Reading a nanobody interface, mutant by mutant

The starting design is a 122-residue nanobody modelled against a gamma-butyrobetaine hydroxylase-like N-terminal domain-containing protein from Verrucomicrobiota. Its CDR2 and CDR3 loops, helped by the framework, sit across a pair of target strands and a neighbouring helix. All structures and binding outcomes here are computed predictions, not laboratory measurements.

Target sequence: MKPTDIQIIGEEMAIKWDNGDESFVRLAKLRKACPCAGCKGEMDVMGNLYKGPDRPYKLSSFRIRTIKYVGGYAIQPTWEDDHSSGLFAFDYLRAVADSPGDE

Starting nanobody: DVQLVESGGGLVQPGGSLRLSCAASGRTSGILAMGWFRQAPGKEREFIGAIFWFGGDTYYALSEKGRFTISRDNSKNTLYLQMNSLRPEDTAVYYCAAIGLGSREYSEFKYWGQGTLVTVSS

Here is the predicted structure of the unmutated complex.
Amino acid sequence: MKPTDIQIIGEEMAIKWDNGDESFVRLAKLRKACPCAGCKGEMDVMGNLYKGPDRPYKLSSFRIRTIKYVGGYAIQPTWEDDHSSGLFAFDYLRAVADSPGDE
Amino acid sequence: DVQLVESGGGLVQPGGSLRLSCAASGRTSGILAMGWFRQAPGKEREFIGAIFWFGGDTYYALSEKGRFTISRDNSKNTLYLQMNSLRPEDTAVYYCAAIGLGSREYSEFKYWGQGTLVTVSS
Repeated sequence: MKPTDIQIIGEEMAIKWDNGDESFVRLAKLRKACPCAGCKGEMDVMGNLYKGPDRPYKLSSFRIRTIKYVGGYAIQPTWEDDHSSGLFAFDYLRAVADSPGDE
Repeated sequence: DVQLVESGGGLVQPGGSLRLSCAASGRTSGILAMGWFRQAPGKEREFIGAIFWFGGDTYYALSEKGRFTISRDNSKNTLYLQMNSLRPEDTAVYYCAAIGLGSREYSEFKYWGQGTLVTVSS
């Protein structure tokens, strides 16, 4: 499935899907789930996922400047802090939107 | 909540192969990664390997390179462990586990199955 419309409403991304579903995801949650290599983290030999020290987010880290659709399978946000390396495949985007808050 | 159920354990001869499955159910959209652990009697639980649920990156413990392969089928919410060239030392209870989506600096496997016994013996 894929988005037919994406809008930023306050501090959330509103996503309409091609099957008629709608999703709402907080921008801070989306930013913290960024799948780029720098944000994704690494697993150690004991099975612990280490994402590195908490990064110094600013208010601009949680605001989207633009969104680019990529290859018909993903979106790539550019955040106001100039971060743009995350490619959210549509199935991952849906998973982030559907997950409970921070676990 | 996420529920994990392992299957495929049993008795196998040395040198044999076995494929374990782990079916995930419940709120599976919140899974970031799934992995396999094992625990032999009297030993600490040992990490085998894991896979990120989206994107498919895999990680293996150094001790099991080459004999074990982790894979997934997202359409069935199922994780697999293919074990080849099995040895009696591989006898253990094998556990499926999952890490949930989140922003924490450090995340551990939070969801666990009940385990499936693998016995490697003549």

Numbering is sequential along each chain and follows no antibody scheme. In CDR2, the binder's F52 lies against target K40 and L49, its D57 forms a salt bridge with that lysine, and its F54 rests on the helix. The CDR3 backbone hydrogen-bonds to target L49 and K51. Below, residues belong to the nanobody unless marked as the target's.

The first mutant is R104E/F109T, in CDR3. R104 only grazes target K51, while F109 rests on target M43 and G47. Predicted binding is weaker, so the starting design remains the running best. The model finds no reliable pose, though threonine plausibly covers too little of the surface the ring occupied.

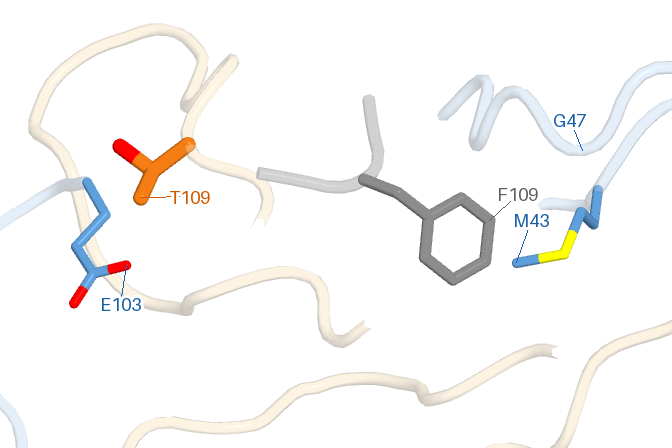
F109T overlaid on the earlier pose near target M43 and G47, with the old side chain gray, the new one orange and target residues blue. Here and below, any dashes link polar atoms that lie close in one sampled model; the text follows the consensus of the predictions, so the two can differ.

Next comes L32F/F52L/S103G. L32 in CDR1 brushes target L49, F52 contacts target K40 and L49, and S103 touches target K32 and hydrogen-bonds to target D102. The mutant performs about the same in silico and is not kept. Its placement is uncertain, so contacts cannot say whether the replacements are harmless or cancel out.

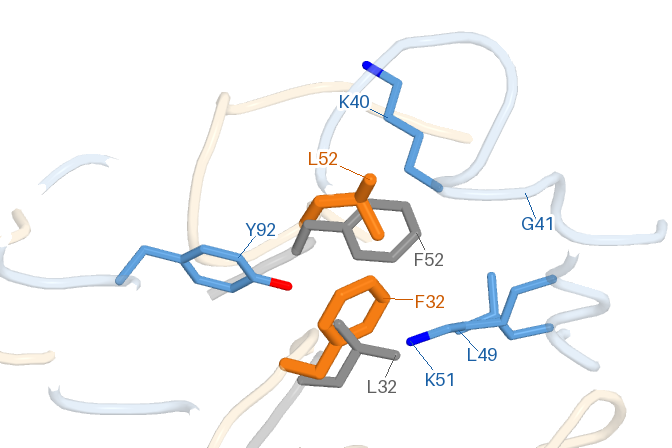
F52L and L32F beside target K40, L49 and Y92.

F52D/G102N/Y106G alters the ring on target K40 and L49, a glycine whose backbone bonds to target K51, and a tyrosine skimming target L49. By the model, this mutant is less likely to bind. No dependable pose emerges, but putting a charge against a leucine could be costly, as could losing glycine's backbone freedom at 102.

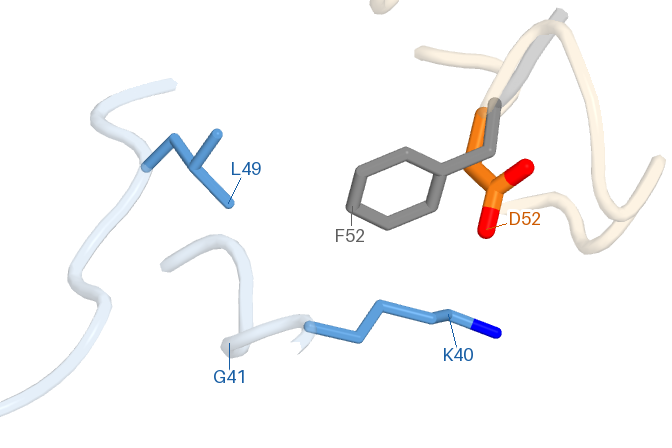
F52D overlaid on the earlier pose, with target K40, G41 and L49.

In F52Y/E105H, the same ring gains a hydroxyl. E105 has a backbone hydrogen bond with target K51, touches target P53 and sits near the like charge of target D54. The pair underperforms in silico. Without a trustworthy pose, the loss cannot be assigned to either replacement.

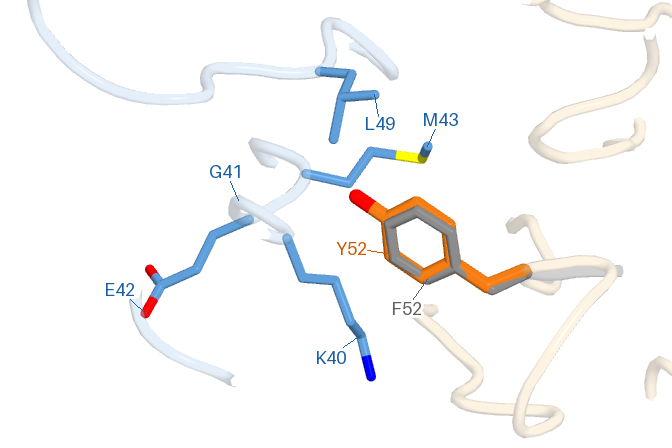
F52Y overlaid on the earlier pose, with target K40, M43 and L49.

S29Y/F54E turns to the helix, where S29 lightly touches target A95, D98 and S99, and F54 covers target D91, Y92 and A95. Predicted binding comes out weaker. The arrangement is unresolved, although trading a ring for a negative charge beside target D91 is a likely liability.

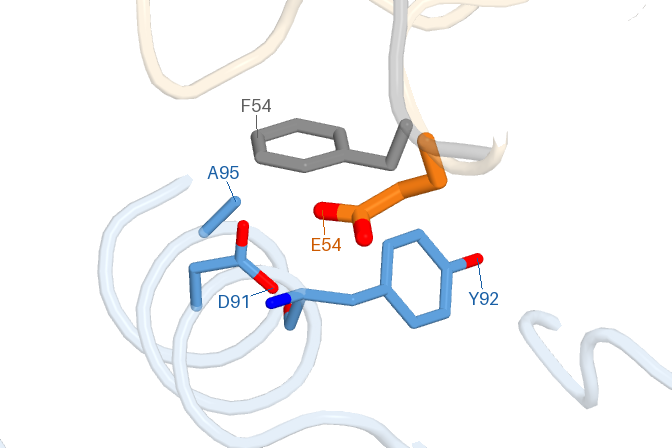
F54E overlaid on the earlier pose, with target D91, Y92 and A95.

F54Y/S103H/E105M changes the ring on the helix, the serine meeting target K32 and D102, and the glutamate near target P53 and D54. This mutant is far more likely to bind, by the model, and becomes the running best. Y54 keeps the helix contacts, M105 keeps the backbone bond to target K51, and H103 makes only glancing contact. Elsewhere, Y59 gains a hydrogen bond to the backbone of target G41, and Y106 settles against target Y50. Relief of repulsion from target D54 may contribute, though histidine at 105 also removed the acid, in a mutant that lost ground.

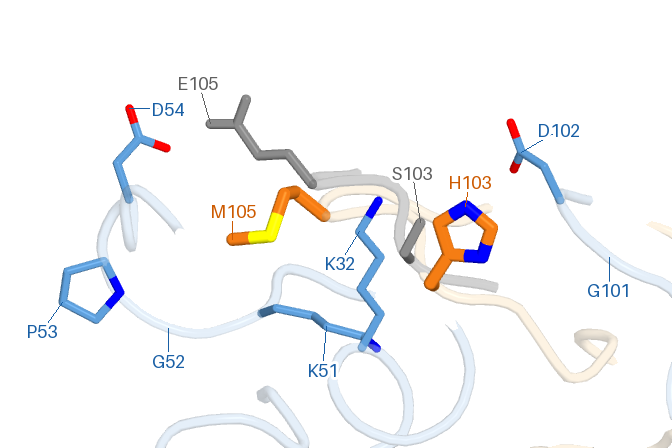
E105M and S103H among target K32, K51, P53, D54 and D102.

H103S/F109Y restores serine where histidine skims target K32, K51 and D102, and adds a hydroxyl to the ring on target G47. It outperforms the running best in silico, and both replacements carry forward. S103 lies against target K32, with a backbone hydrogen bond to target D102. Y109 hydrogen-bonds to the backbone of target G47 and touches target N48, as E108 now does. G102 bonds to target K51 and Y106 to target D44, while F47 leaves target V45. The richer polar network along the strands may explain the gain.

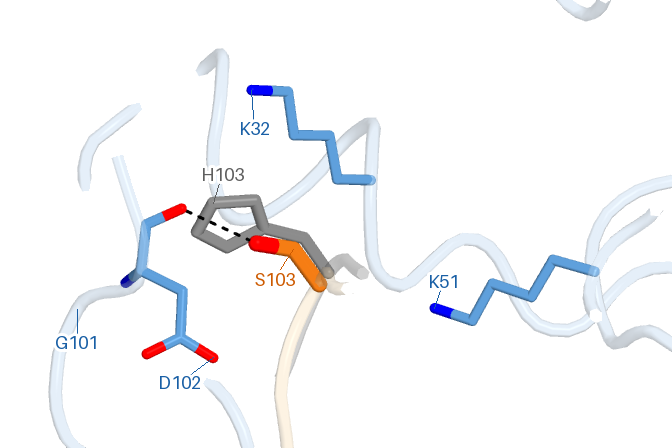
H103S beside target K32, K51 and D102.

Y59P/L101Y/S103Y replaces a tyrosine on target M43, a leucine on target Y92, A95 and S99, and the serine on target K32. Predicted binding is much weaker, and the model cannot place the nanobody reliably. Proline may distort the backbone at 59, and tyrosine may be too bulky at 101.

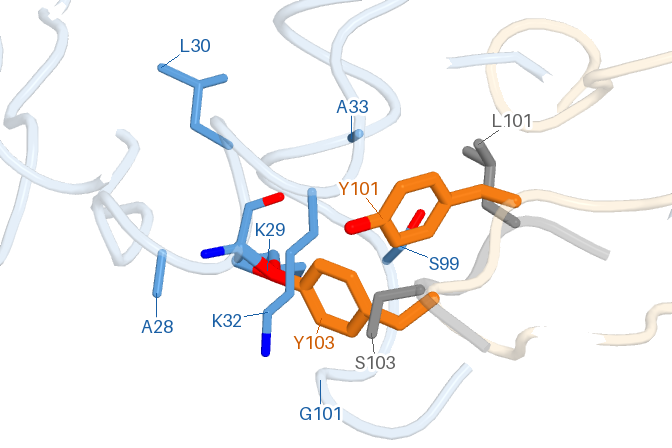
L101Y and S103Y near target K29, K32 and S99.

With A33V/L101I, an alanine just reaching target M43 grows, and the leucine on target Y92, A95 and S99 changes its branching. Predicted binding is stronger, making this the running best. V33 now presses against target M43, while I101 keeps target A95 and S99 but gives up target Y92. Valine's extra methyl groups probably fill space beside the methionine, though isoleucine may also contribute.

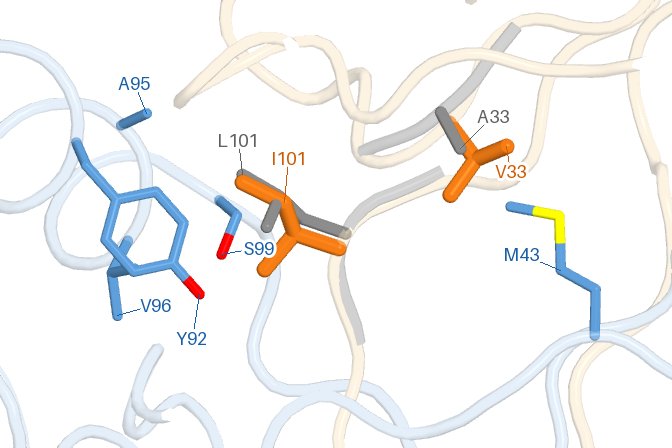
L101I and A33V with target M43, Y92, A95 and S99.

I101F/M105D follows. I101 touches target A95 and S99, and M105 by now lies along target Y50, G52 and P53. The mutant underperforms in silico. F101 adds contact with target Y92 and V96, but D105 loses methionine's packing, keeping the backbone bond while bringing a negative charge near target D54. S103 also leaves target K32. Repulsion and lost packing seem to outweigh anything the ring offers.

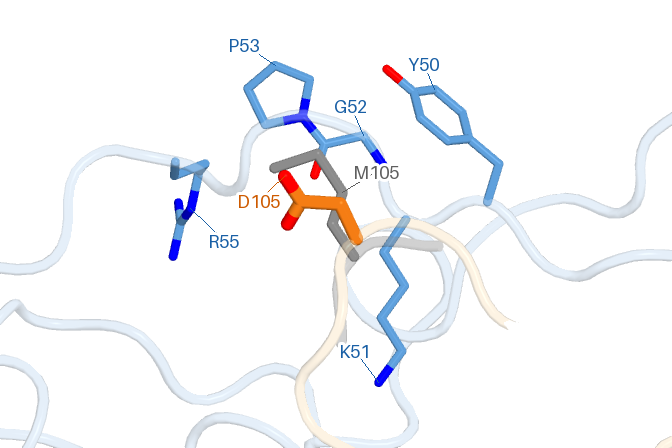
M105D beside target Y50, K51, G52 and P53.

Y54L/Y59S/S103Q exchanges the tyrosine on the helix, the tyrosine on target M43 and the serine on target K32. The model rates it far less likely to bind. The nanobody shifts, leaving L54 with a faint touch on target Y92 and Q103 with no stable partner, while S59 still meets target M43. Losing the broad ring against the helix is a plausible cause.

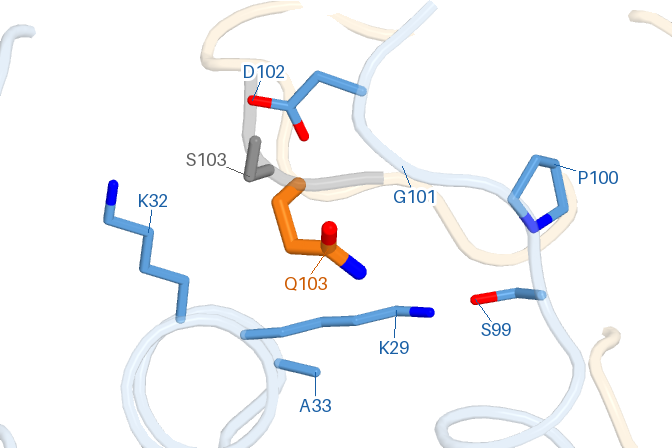
S103Q near target K32, S99 and D102.

In V33P/S103G, the replaced side chains rest on target M43 and K32, respectively. Predicted binding weakens sharply, with no convincing pose. Since S103G appeared earlier in a neutral mutant, suspicion falls more on proline, which restricts the backbone and removes its hydrogen-bond donor.

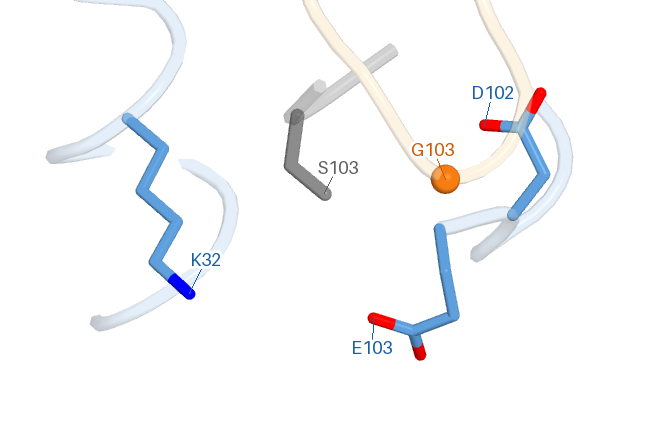
S103G overlaid on the earlier pose, with target K32, D102 and E103.

F52L/S103G/M105D involves the ring now spanning target K40, M43 and L49, the serine on target K32, and the methionine along target Y50, G52 and P53. It underperforms by a wide margin in silico. The new contacts are uncertain, but the result fits the idea that an acid at 105 suits this surface poorly.

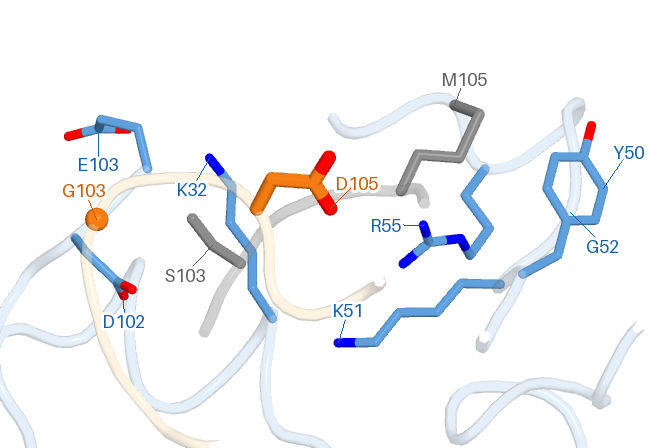
M105D and S103G overlaid on the earlier pose, with target K32, Y50, K51 and D102.

L32R/Y109Q swaps a leucine at the fringe of target L49 and Y92, and the tyrosine bonded to target G47. Binding is much less likely, by the model, which offers no firm placement. Glutamine may not reproduce the ring's packing and reach, and arginine may sit badly among hydrophobic neighbours.

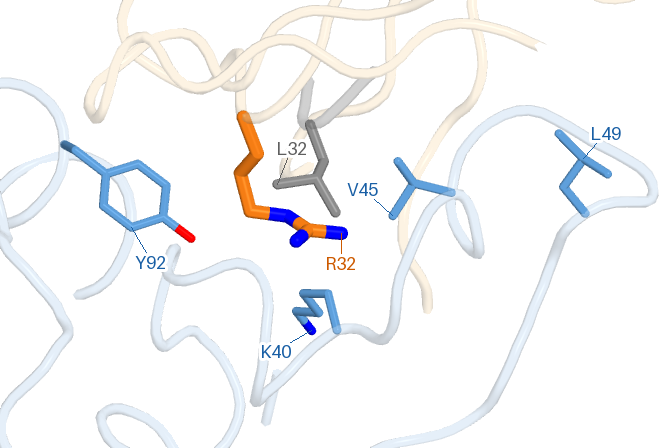
L32R near target K40, L49 and Y92.

S29G/F52L/Y54W changes a serine grazing target A95, the ring on target K40, M43 and L49, and the ring on the helix. Predicted binding is far weaker. G29 and W54 keep their predecessors' partners, whereas L52 retains only target K40. That points to lost hydrophobic contact at 52, although F52L was tolerated in an earlier combination, so context or the other replacements may matter.

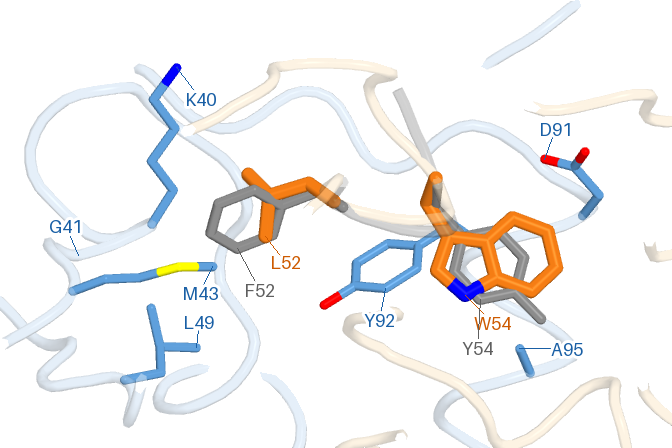
Y54W and F52L with target K40, M43, L49, D91, Y92 and A95.

S29R/I101F/Y106W alters the serine near target A95, the isoleucine on target A95 and S99, and a tyrosine that touches target Y50 and hydrogen-bonds to target D44 and N48. In silico, it underperforms. R29 forms a salt bridge with target D98 but approaches the positive target R94. F101 spreads over the helix and I99 reaches target N48, while W106 lies on target D44 and Y50 without tyrosine's hydrogen bonds. Added contact apparently need not make up for lost polar pairing.

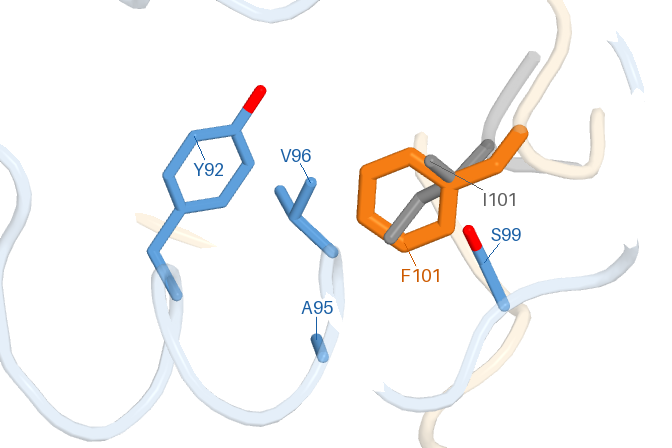
I101F against target Y92, A95, V96 and S99.

S103Y/R104N replaces neighbours that touch target K32 and E103, respectively. Predicted binding is essentially unchanged, and the running best stays. Y103 rests on target K29 and K32, and N104 hydrogen-bonds to target D102, suggesting an even exchange of contacts.

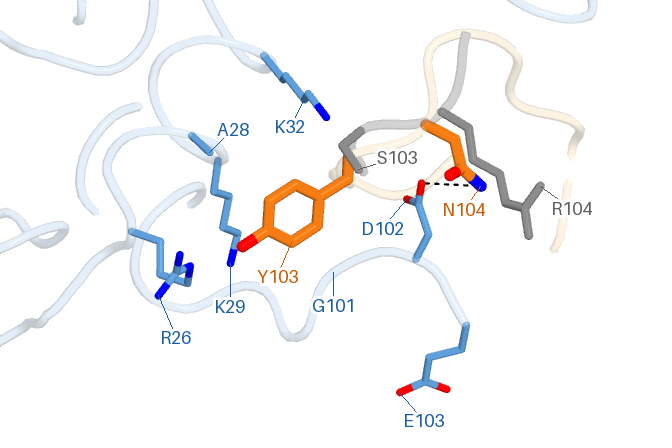
S103Y and R104N among target K29, K32, D102 and E103.

V33A/D57E shrinks the valine on target M43 and lengthens the acid paired with target K40. The model finds this mutant less likely to bind. E57 preserves the salt bridge, while A33 scarcely reaches the methionine. This supports a role for valine, though the longer acid could have its own cost.

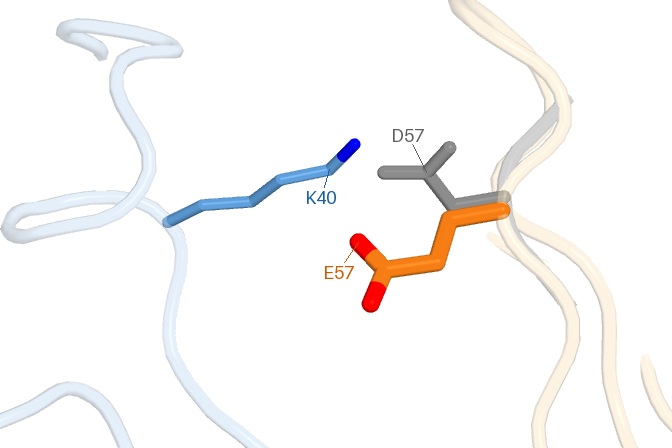
D57E beside target K40.

S29Y/Y54L/S103N changes the serine skimming target A95, the tyrosine on target D91, Y92 and A95, and the serine on target K32. It underperforms heavily in silico and yields no credible pose. Leucine at 54 again accompanies a large loss, hinting that it covers the helix poorly.

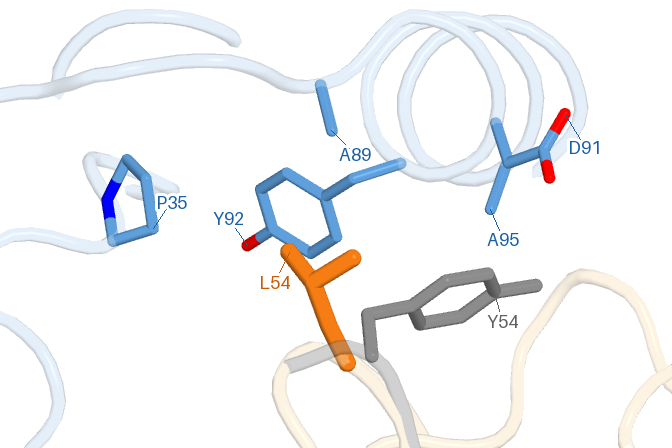
Y54L near target D91, Y92 and A95.

The best design overall carries A33V/F54Y/L101I/E105M/F109Y. Its modelled interface is confident, and its predicted binding is far stronger than that of the start.

Final nanobody: DVQLVESGGGLVQPGGSLRLSCAASGRTSGILVMGWFRQAPGKEREFIGAIFWYGGDTYYALSEKGRFTISRDNSKNTLYLQMNSLRPEDTAVYYCAAIGIGSRMYSEYKYWGQGTLVTVSS

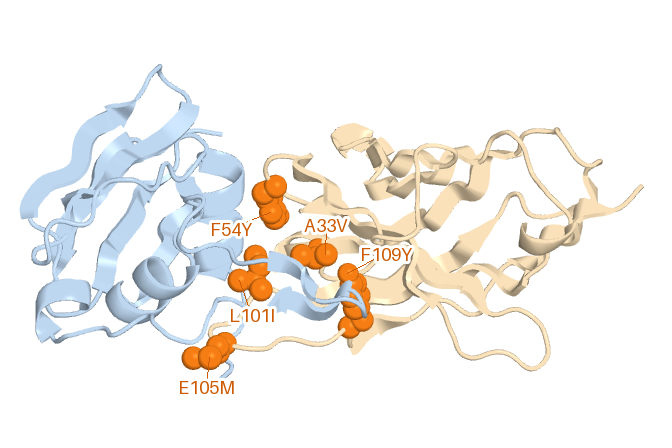
The final complex, with the target pale blue, the nanobody pale orange and side chains that differ from the start as orange spheres.

What does this target want? Because replacements always came in groups, preferences at single positions are inferences. The predictions favor hydrophobic cover for target M43 from V33, A50, F52 and Y59, with aspartate at 57 pairing with target K40. On the helix they favor a single aromatic ring at 54, tyrosine in the best design, and a branched aliphatic residue at 101. Along the strands they favor CDR3 backbone bonds to target L49 and K51, supported by methionine at 105 and hydrogen-bonding tyrosines at 106 and 109. Positions 103 and 104 look more flexible in what they accept.

The predictions lean against acids at 52, 54 and 105, prolines at 33 and 59, aromatic bulk at 101, and removing the rings at 54 and 109. They favor side chains that fit the hydrophobic patches while preserving the hydrogen bonds along the target's strands.